Student: What surface does this 64-residue minibinder cover on its target, a calcineurin-like phosphoesterase domain-containing protein from Emiliania huxleyi?

Target: MLALSALLPAYPHPSSVCAVGDLHGDLQHALAALALCGAVDPETGSWVGGAMTVVQTGDVLDRGNNSLGVLRALWRLQAEAEAAGGELVLLLGNHELMNMQGKVHYVHKAELAAEGGAGAWKRRMQPTVGDLGAALLRHDAAAVRGGGACRTLFVHAGVRLSVAERFGSVERLNEAVRAQIAARGDGDLP

Starting binder: MYVIVIEKDGTARLYDKDDGDKLLKESKDAREVLRWAFREIPDANPVFVSFPGGTTAIIFRPAS

Predicted complex (target, then binder):
Amino acid sequence: MLALSALLPAYPHPSSVCAVGDLHGDLQHALAALALCGAVDPETGSWVGGAMTVVQTGDVLDRGNNSLGVLRALWRLQAEAEAAGGELVLLLGNHELMNMQGKVHYVHKAELAAEGGAGAWKRRMQPTVGDLGAALLRHDAAAVRGGGACRTLFVHAGVRLSVAERFGSVERLNEAVRAQIAARGDGDLP
Amino acid sequence: MYVIVIEKDGTARLYDKDDGDKLLKESKDAREVLRWAFREIPDANPVFVSFPGGTTAIIFRPAS
Repeated sequence: MLALSALLPAYPHPSSVCAVGDLHGDLQHALAALALCGAVDPETGSWVGGAMTVVQTGDVLDRGNNSLGVLRALWRLQAEAEAAGGELVLLLGNHELMNMQGKVHYVHKAELAAEGGAGAWKRRMQPTVGDLGAALLRHDAAAVRGGGACRTLFVHAGVRLSVAERFGSVERLNEAVRAQIAARGDGDLP
Repeated sequence: MYVIVIEKDGTARLYDKDDGDKLLKESKDAREVLRWAFREIPDANPVFVSFPGGTTAIIFRPAS
């Protein structure tokens, strides 16, 4: 995903940045990608990236059989990165949005069964009422990281310049997206 | 553009997509391929990586 990095204010970013794309419940390749970045020890699964920044661009859920395993690993790593002076930025993709909207037909059937069926999964994914949905709602829609000529806007889908200019900042965009998700999801139980 | 393609068996292959998809390095260890790219190709930054199943990564050269 190419971003409009030259148009954004300079941020004090670490010199080492990596981005990781779609994971879709594939814990093995999620950890492999993070290990190749130098962020994760491939044998222990622990953060070893020190002060580096990693951006995961969403679509953690669905298709593969271990969406929750990947999600829990990412949340643990985010805490470990922070403790080490680094950062793991987690963005929302359309599969996270679908799940928080009760659209679960792409969730692996074996994982749904293991978690108590579609109804139980949907309740956990509700944006503020469900434990998983509330945790996902803390993820951002977009982030800016990197320094100098490498400063980059990360989003799951491309953002037109006119949309970015309307919000005035990534923080306001993220707040608006979060509020919209919360307003749509919590009142609609399957 | 420099891309490492990782196969299901773990074999990693580095291609120069701007030079006829020329294969530059191959190893069973993707870390060796990535280190080789940063060591041997001064303008390799970033390096794109493709994993089986559609996972991707974009790895920026570490600052010295």

Tutor: It covers a strand and a neighbouring helix. The binder's fifth strand pairs with target Val17, Ala19 and Gly21 through backbone hydrogen bonds, while binder Phe51 lies against target His29, Ala32, Ala33 and Leu36. All structures and binding effects here come from prediction, not laboratory measurement.

Student: Is F51L+I58Q likely to strengthen binding?

Tutor: No, it probably weakens it greatly, and no reliable pose emerges. Leucine offers the target helix less surface than Phe51, and glutamine puts a polar side chain where binder Ile58 pairs with target Ala19. Either could be responsible.

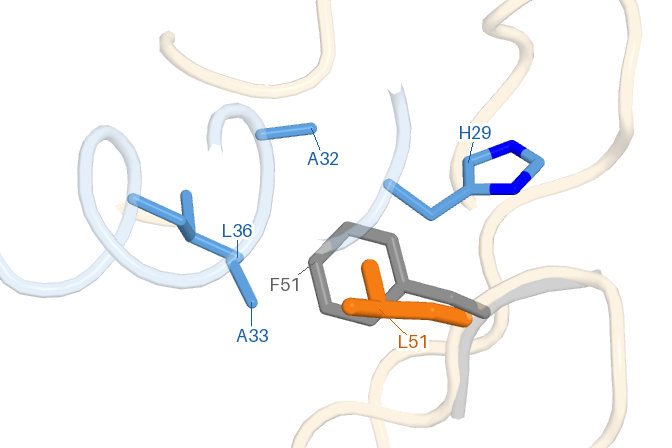
F51L overlaid on the earlier pose beside target His29, Ala32, Ala33 and Leu36, with the old side chain gray, the new orange and the target blue. The close-ups each come from a single predicted structure, whose polar contacts are dashed; a bond that most other predictions lack is treated as absent in the text.

Student: Does R31K+F51W+A63P give better predicted affinity than the starting design?

Tutor: Yes, and it becomes the incumbent, our best so far. Binder Trp51 meets the same four helix residues, perhaps covering them more fully with its larger ring. Binder Pro63 rests against target Ser16, whereas alanine only grazed Ser15. Lys31, like arginine, just brushes target Leu36. The credit cannot be divided.

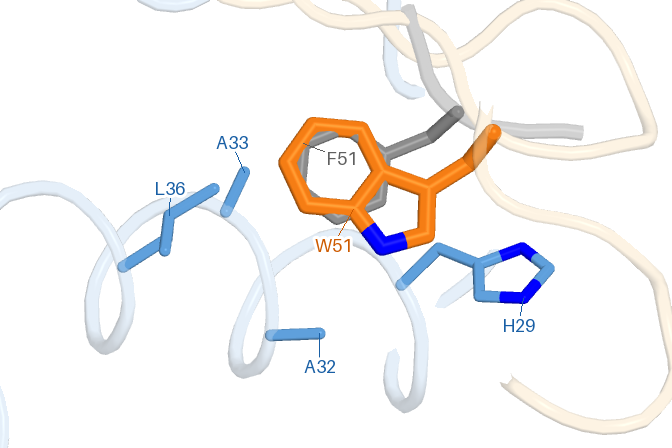
F51W with target His29, Ala32, Ala33 and Leu36.

Student: Would I59W+F60V be expected to lose grip on the target?

Tutor: Yes, its predicted grip loosens sharply. Binder Ile59 touched target Leu36 and Cys37; tryptophan keeps Cys37 and reaches Tyr11, Pro12, Ser16 and Cys18. Val60 makes a backbone bond to target Val17 but loses phenylalanine's packing. The pose shifts, pulling binder Trp51 off His29 and Ala32 and breaking Pro52's hydrogen bond to His29. The new contacts apparently cannot compensate.

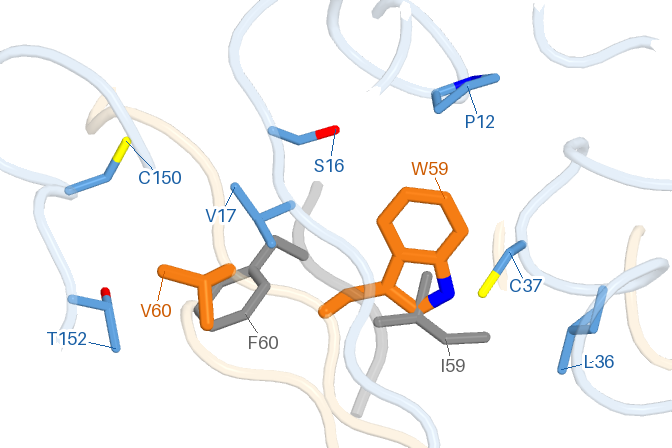
I59W+F60V with target residues including Pro12, Ser16, Val17, Leu36 and Cys37.

Student: Where does N45K+W51Y stand relative to the incumbent?

Tutor: Far behind in the prediction, with no dependable placement. Binder Asn45 had no steady contact, so suspicion falls on Tyr51, whose hydroxyl may suit the largely nonpolar helix patch poorly.

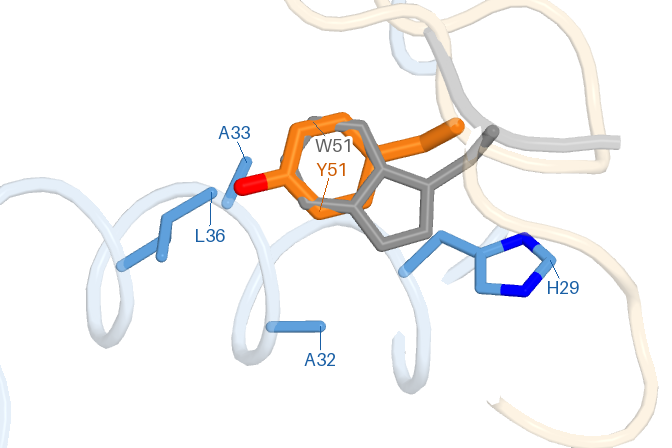
W51Y overlaid on the earlier pose, with target His29, Ala32, Ala33 and Leu36.

Student: Can W51T+P52D be regarded as beneficial for engaging the target?

Tutor: No, it is computed to be highly detrimental, leaving the pose uncertain. Threonine is much smaller than the ring that covered the helix, and aspartate replaces the proline nestled against target His29 with a charge. Both plausibly undermine the same patch.

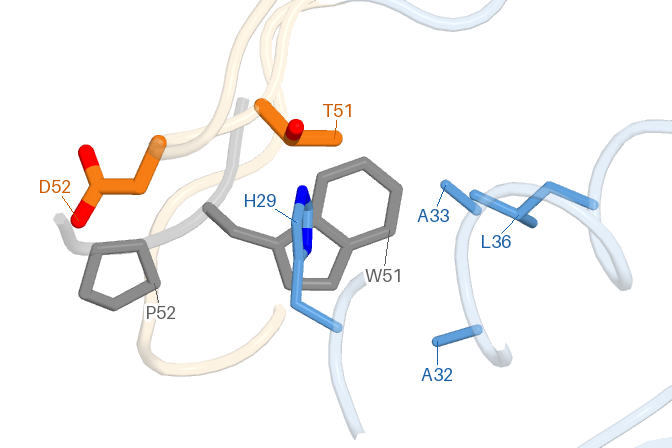
W51T+P52D with target His29, Ala32, Ala33 and Leu36.

Student: How does N45T+W51Y+G54D change affinity?

Tutor: It probably lowers it greatly, and the binder finds no convincing position. Binder Gly54 skimmed target Asp22, so an aspartate there could be repelled. Tyr51 has now failed twice, though never as a lone edit.

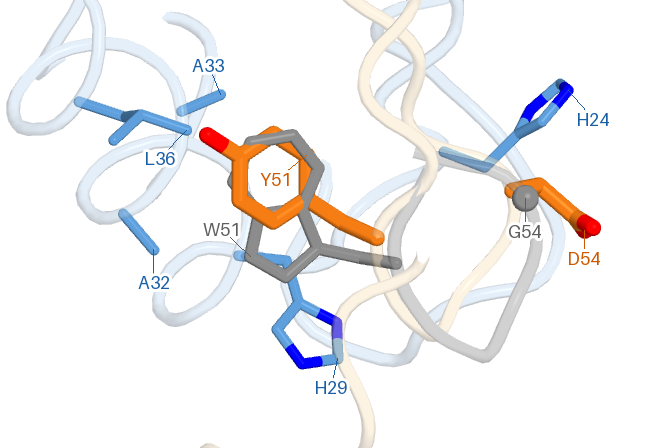
W51Y+G54D overlaid on the earlier pose, with target His24, His29, Ala32, Ala33 and Leu36.

Student: Is W51N+I58T likely to strengthen binding?

Tutor: No, it probably weakens it severely, with no trustworthy pose. Small, polar asparagine seems a poor substitute for tryptophan against the target's alanines and leucine. Threonine could in principle keep binder Ile58's backbone bond to target Ala19, but its effect is not separated.

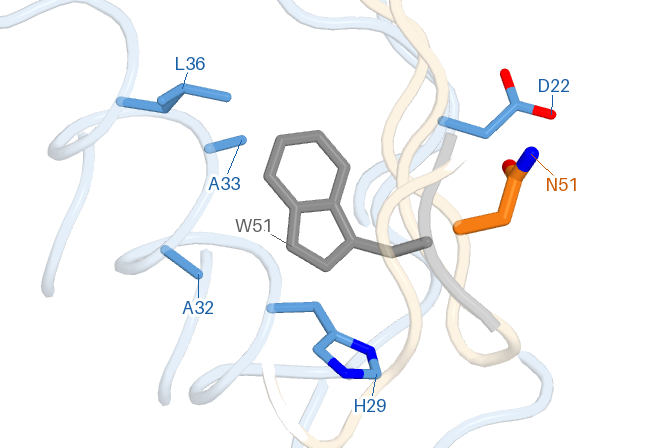
W51N overlaid on the earlier pose, with target Asp22, His29, Ala32, Ala33 and Leu36.

Student: Does P52N+F60Y give better affinity than the incumbent?

Tutor: No, predicted affinity is poorer. Binder Tyr60 keeps the packing against target Val17, adds a backbone bond to it and reaches His13. Asn52, however, loses proline's backbone bond and close fit to target His29, which may outweigh those gains.

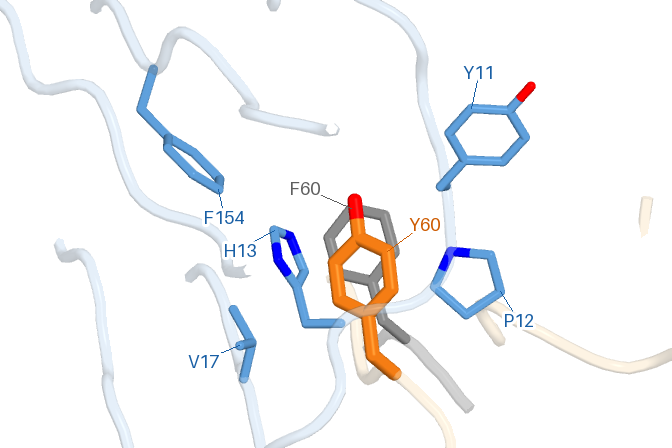
F60Y with target Tyr11, Pro12, His13, Val17 and Phe154.

Student: Would I6A+W51F+P52A be expected to lose grip?

Tutor: Yes, its modelled grip loosens greatly, even though binder Phe60 gains contact with target Phe154. Phe51 still meets all four helix residues, and Ala52 keeps the backbone bond to His29 but not the packing. Ala6 gives up a faint touch on target Leu36. Three smaller side chains may thin both the interface and the binder's core.

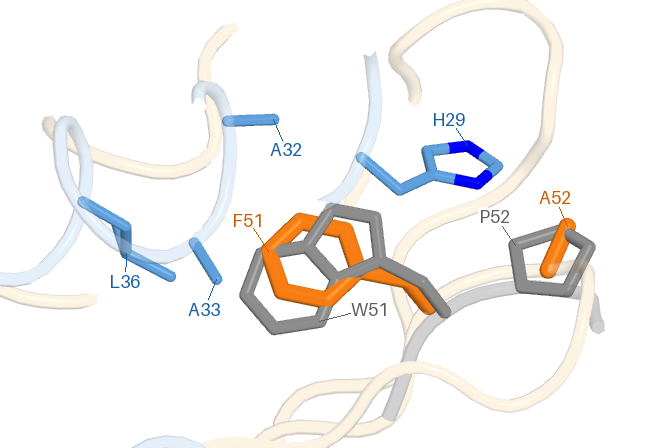
W51F+P52A with target His29, Ala32, Ala33 and Leu36.

Student: Where does L34R+I58P stand against the incumbent?

Tutor: Far behind, by prediction, and without a credible pose. Arginine puts a charge where binder Leu34 lay against target Leu36. Proline lacks a backbone NH and fits strands badly, so it may disrupt the pairing with target Ala19.

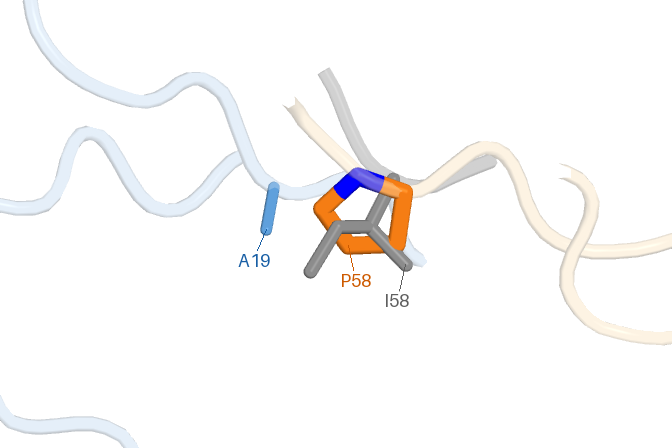
I58P overlaid on the earlier pose, with target Ala19.

Student: Can K31L+T56L+R61N be regarded as beneficial?

Tutor: No, it is predicted to be very detrimental, and the placement becomes unreliable. Binder Lys31 only brushed target Leu36, and Arg61 had no steady contact. Thr56 pairs with target Gly21, so losing its strand-favoring, beta-branched side chain might matter, but the contacts don't settle it.

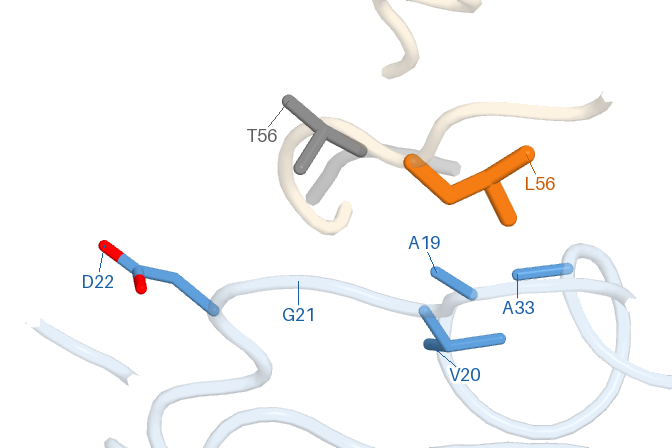
T56L overlaid on the earlier pose, with target Ala19, Val20, Gly21, Asp22 and Ala33.

Student: How does F48Q+V49A change affinity?

Tutor: It probably raises it, and this candidate becomes the incumbent. The contacts don't explain why. Neither residue at binder position 48 steadily touches the target, Ala49 only grazes target Leu36 where valine sat snugly, and binder Ile59 loses target Cys37.

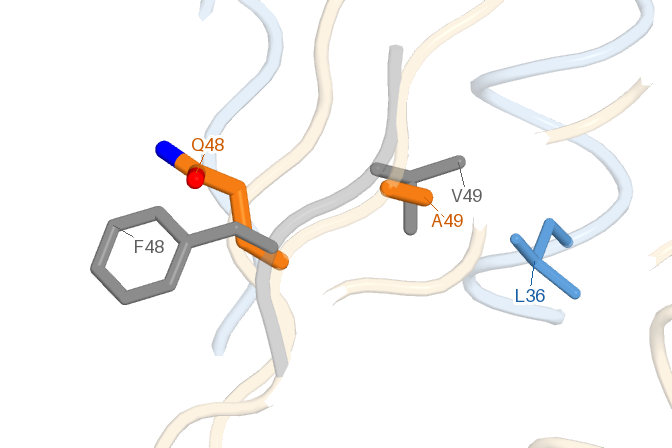
F48Q+V49A with target Leu36.

Student: Is A57M+F60Y+P63D likely to strengthen binding?

Tutor: No, it probably weakens it greatly. Binder Ala57 lightly touched the target's strand and helix; methionine presses against Cys18, Val20, Ala33, Leu36 and Cys37, perhaps overfilling that space. Tyr60 keeps phenylalanine's contacts and adds target Cys150. Asp63 trades proline's packing against target Pro14 and Ser15 for a backbone bond to Ser15. More contacts need not mean a better fit.

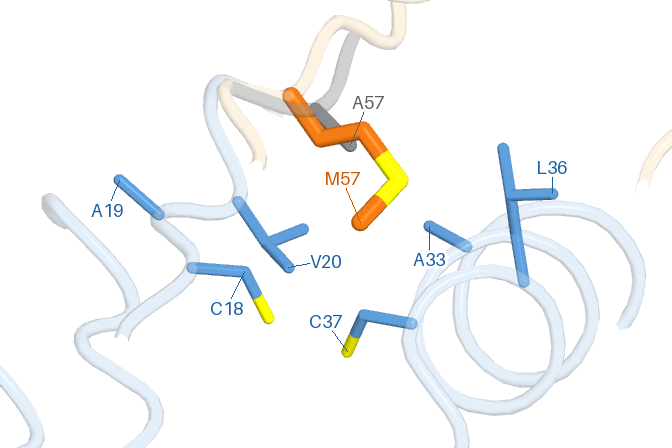
A57M with target Cys18, Ala19, Val20, Ala33, Leu36 and Cys37.

Student: Does K8E+P46T give better affinity than the incumbent?

Tutor: Yes, predicted affinity is better, so it takes over. Neither position steadily touches the target, before or after, but binder Lys31 now hydrogen-bonds to the backbone of target Ala35 and settles against Leu36. The effect looks indirect; perhaps threonine suits the binder's fourth strand better than proline.

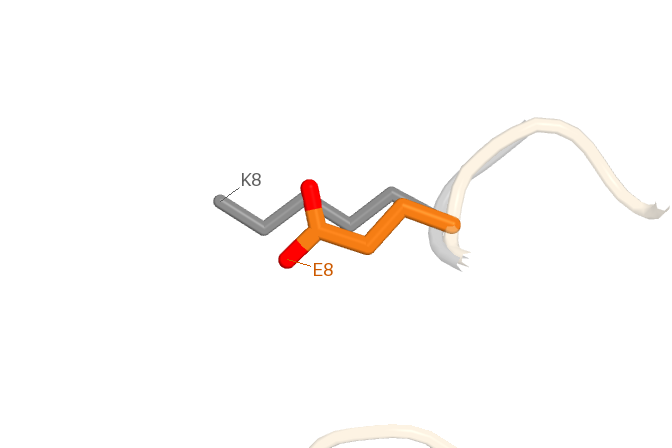
K8E, with no target residue near enough to draw.

Student: Would N45D+I59V be expected to lose grip?

Tutor: No, its predicted grip stays about the same, and the incumbent remains. Binder Asp45 drops a faint contact with target Ala10. Val59 gives up isoleucine's packing against target Leu36 and just brushes Val17 and Cys18, suggesting that this packing is dispensable here.

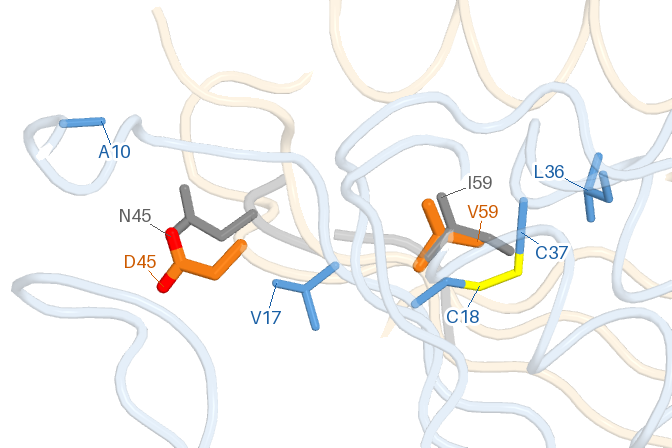
N45D+I59V with target Ala10, Val17, Cys18, Leu36 and Cys37.

Student: Which design is best overall?

Tutor: The one carrying K8E+R31K+P46T+F48Q+V49A+F51W+A63P. It is predicted to bind far better than the start, with a confidently modelled interface.

Final binder: MYVIVIEEDGTARLYDKDDGDKLLKESKDAKEVLRWAFREIPDANTVQASWPGGTTAIIFRPPS

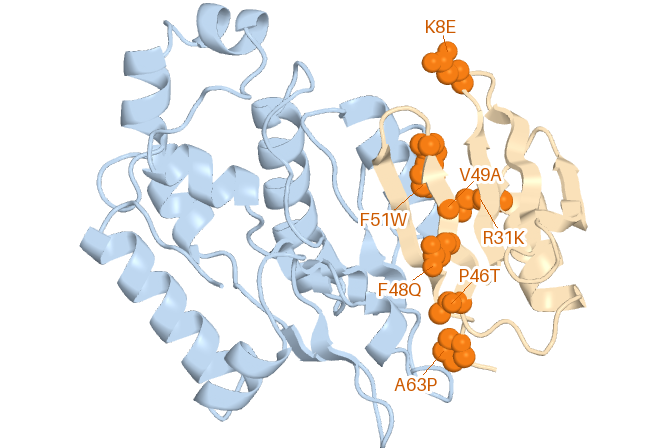
The whole final complex, with the target pale blue, the binder pale orange and side chains that differ from the start as orange spheres.

Student: So what does this target want from a binder?

Tutor: The predictions favor a regular strand, with binder Thr56, Ile58 and Phe60 pairing with target Gly21, Ala19 and Val17, and Phe60's ring against Val17 and Phe154. Over the target helix, they favor a large hydrophobic ring at binder position 51, tryptophan in the best design, with Pro52 and Thr55 against His29. Binder Leu34 and Lys31 cover target Leu36, the lysine also bonding to Ala35, and Pro63 rests against target Pro14 and Ser15. Smaller side chains seem acceptable at binder positions 49 and 59.

They disfavor small side chains or tyrosine at binder position 51, replacing Pro52, Thr56 or Ile58, a charge at 34, and bulk at 57 or 59. Every edit came with others, so these are inferences about single positions.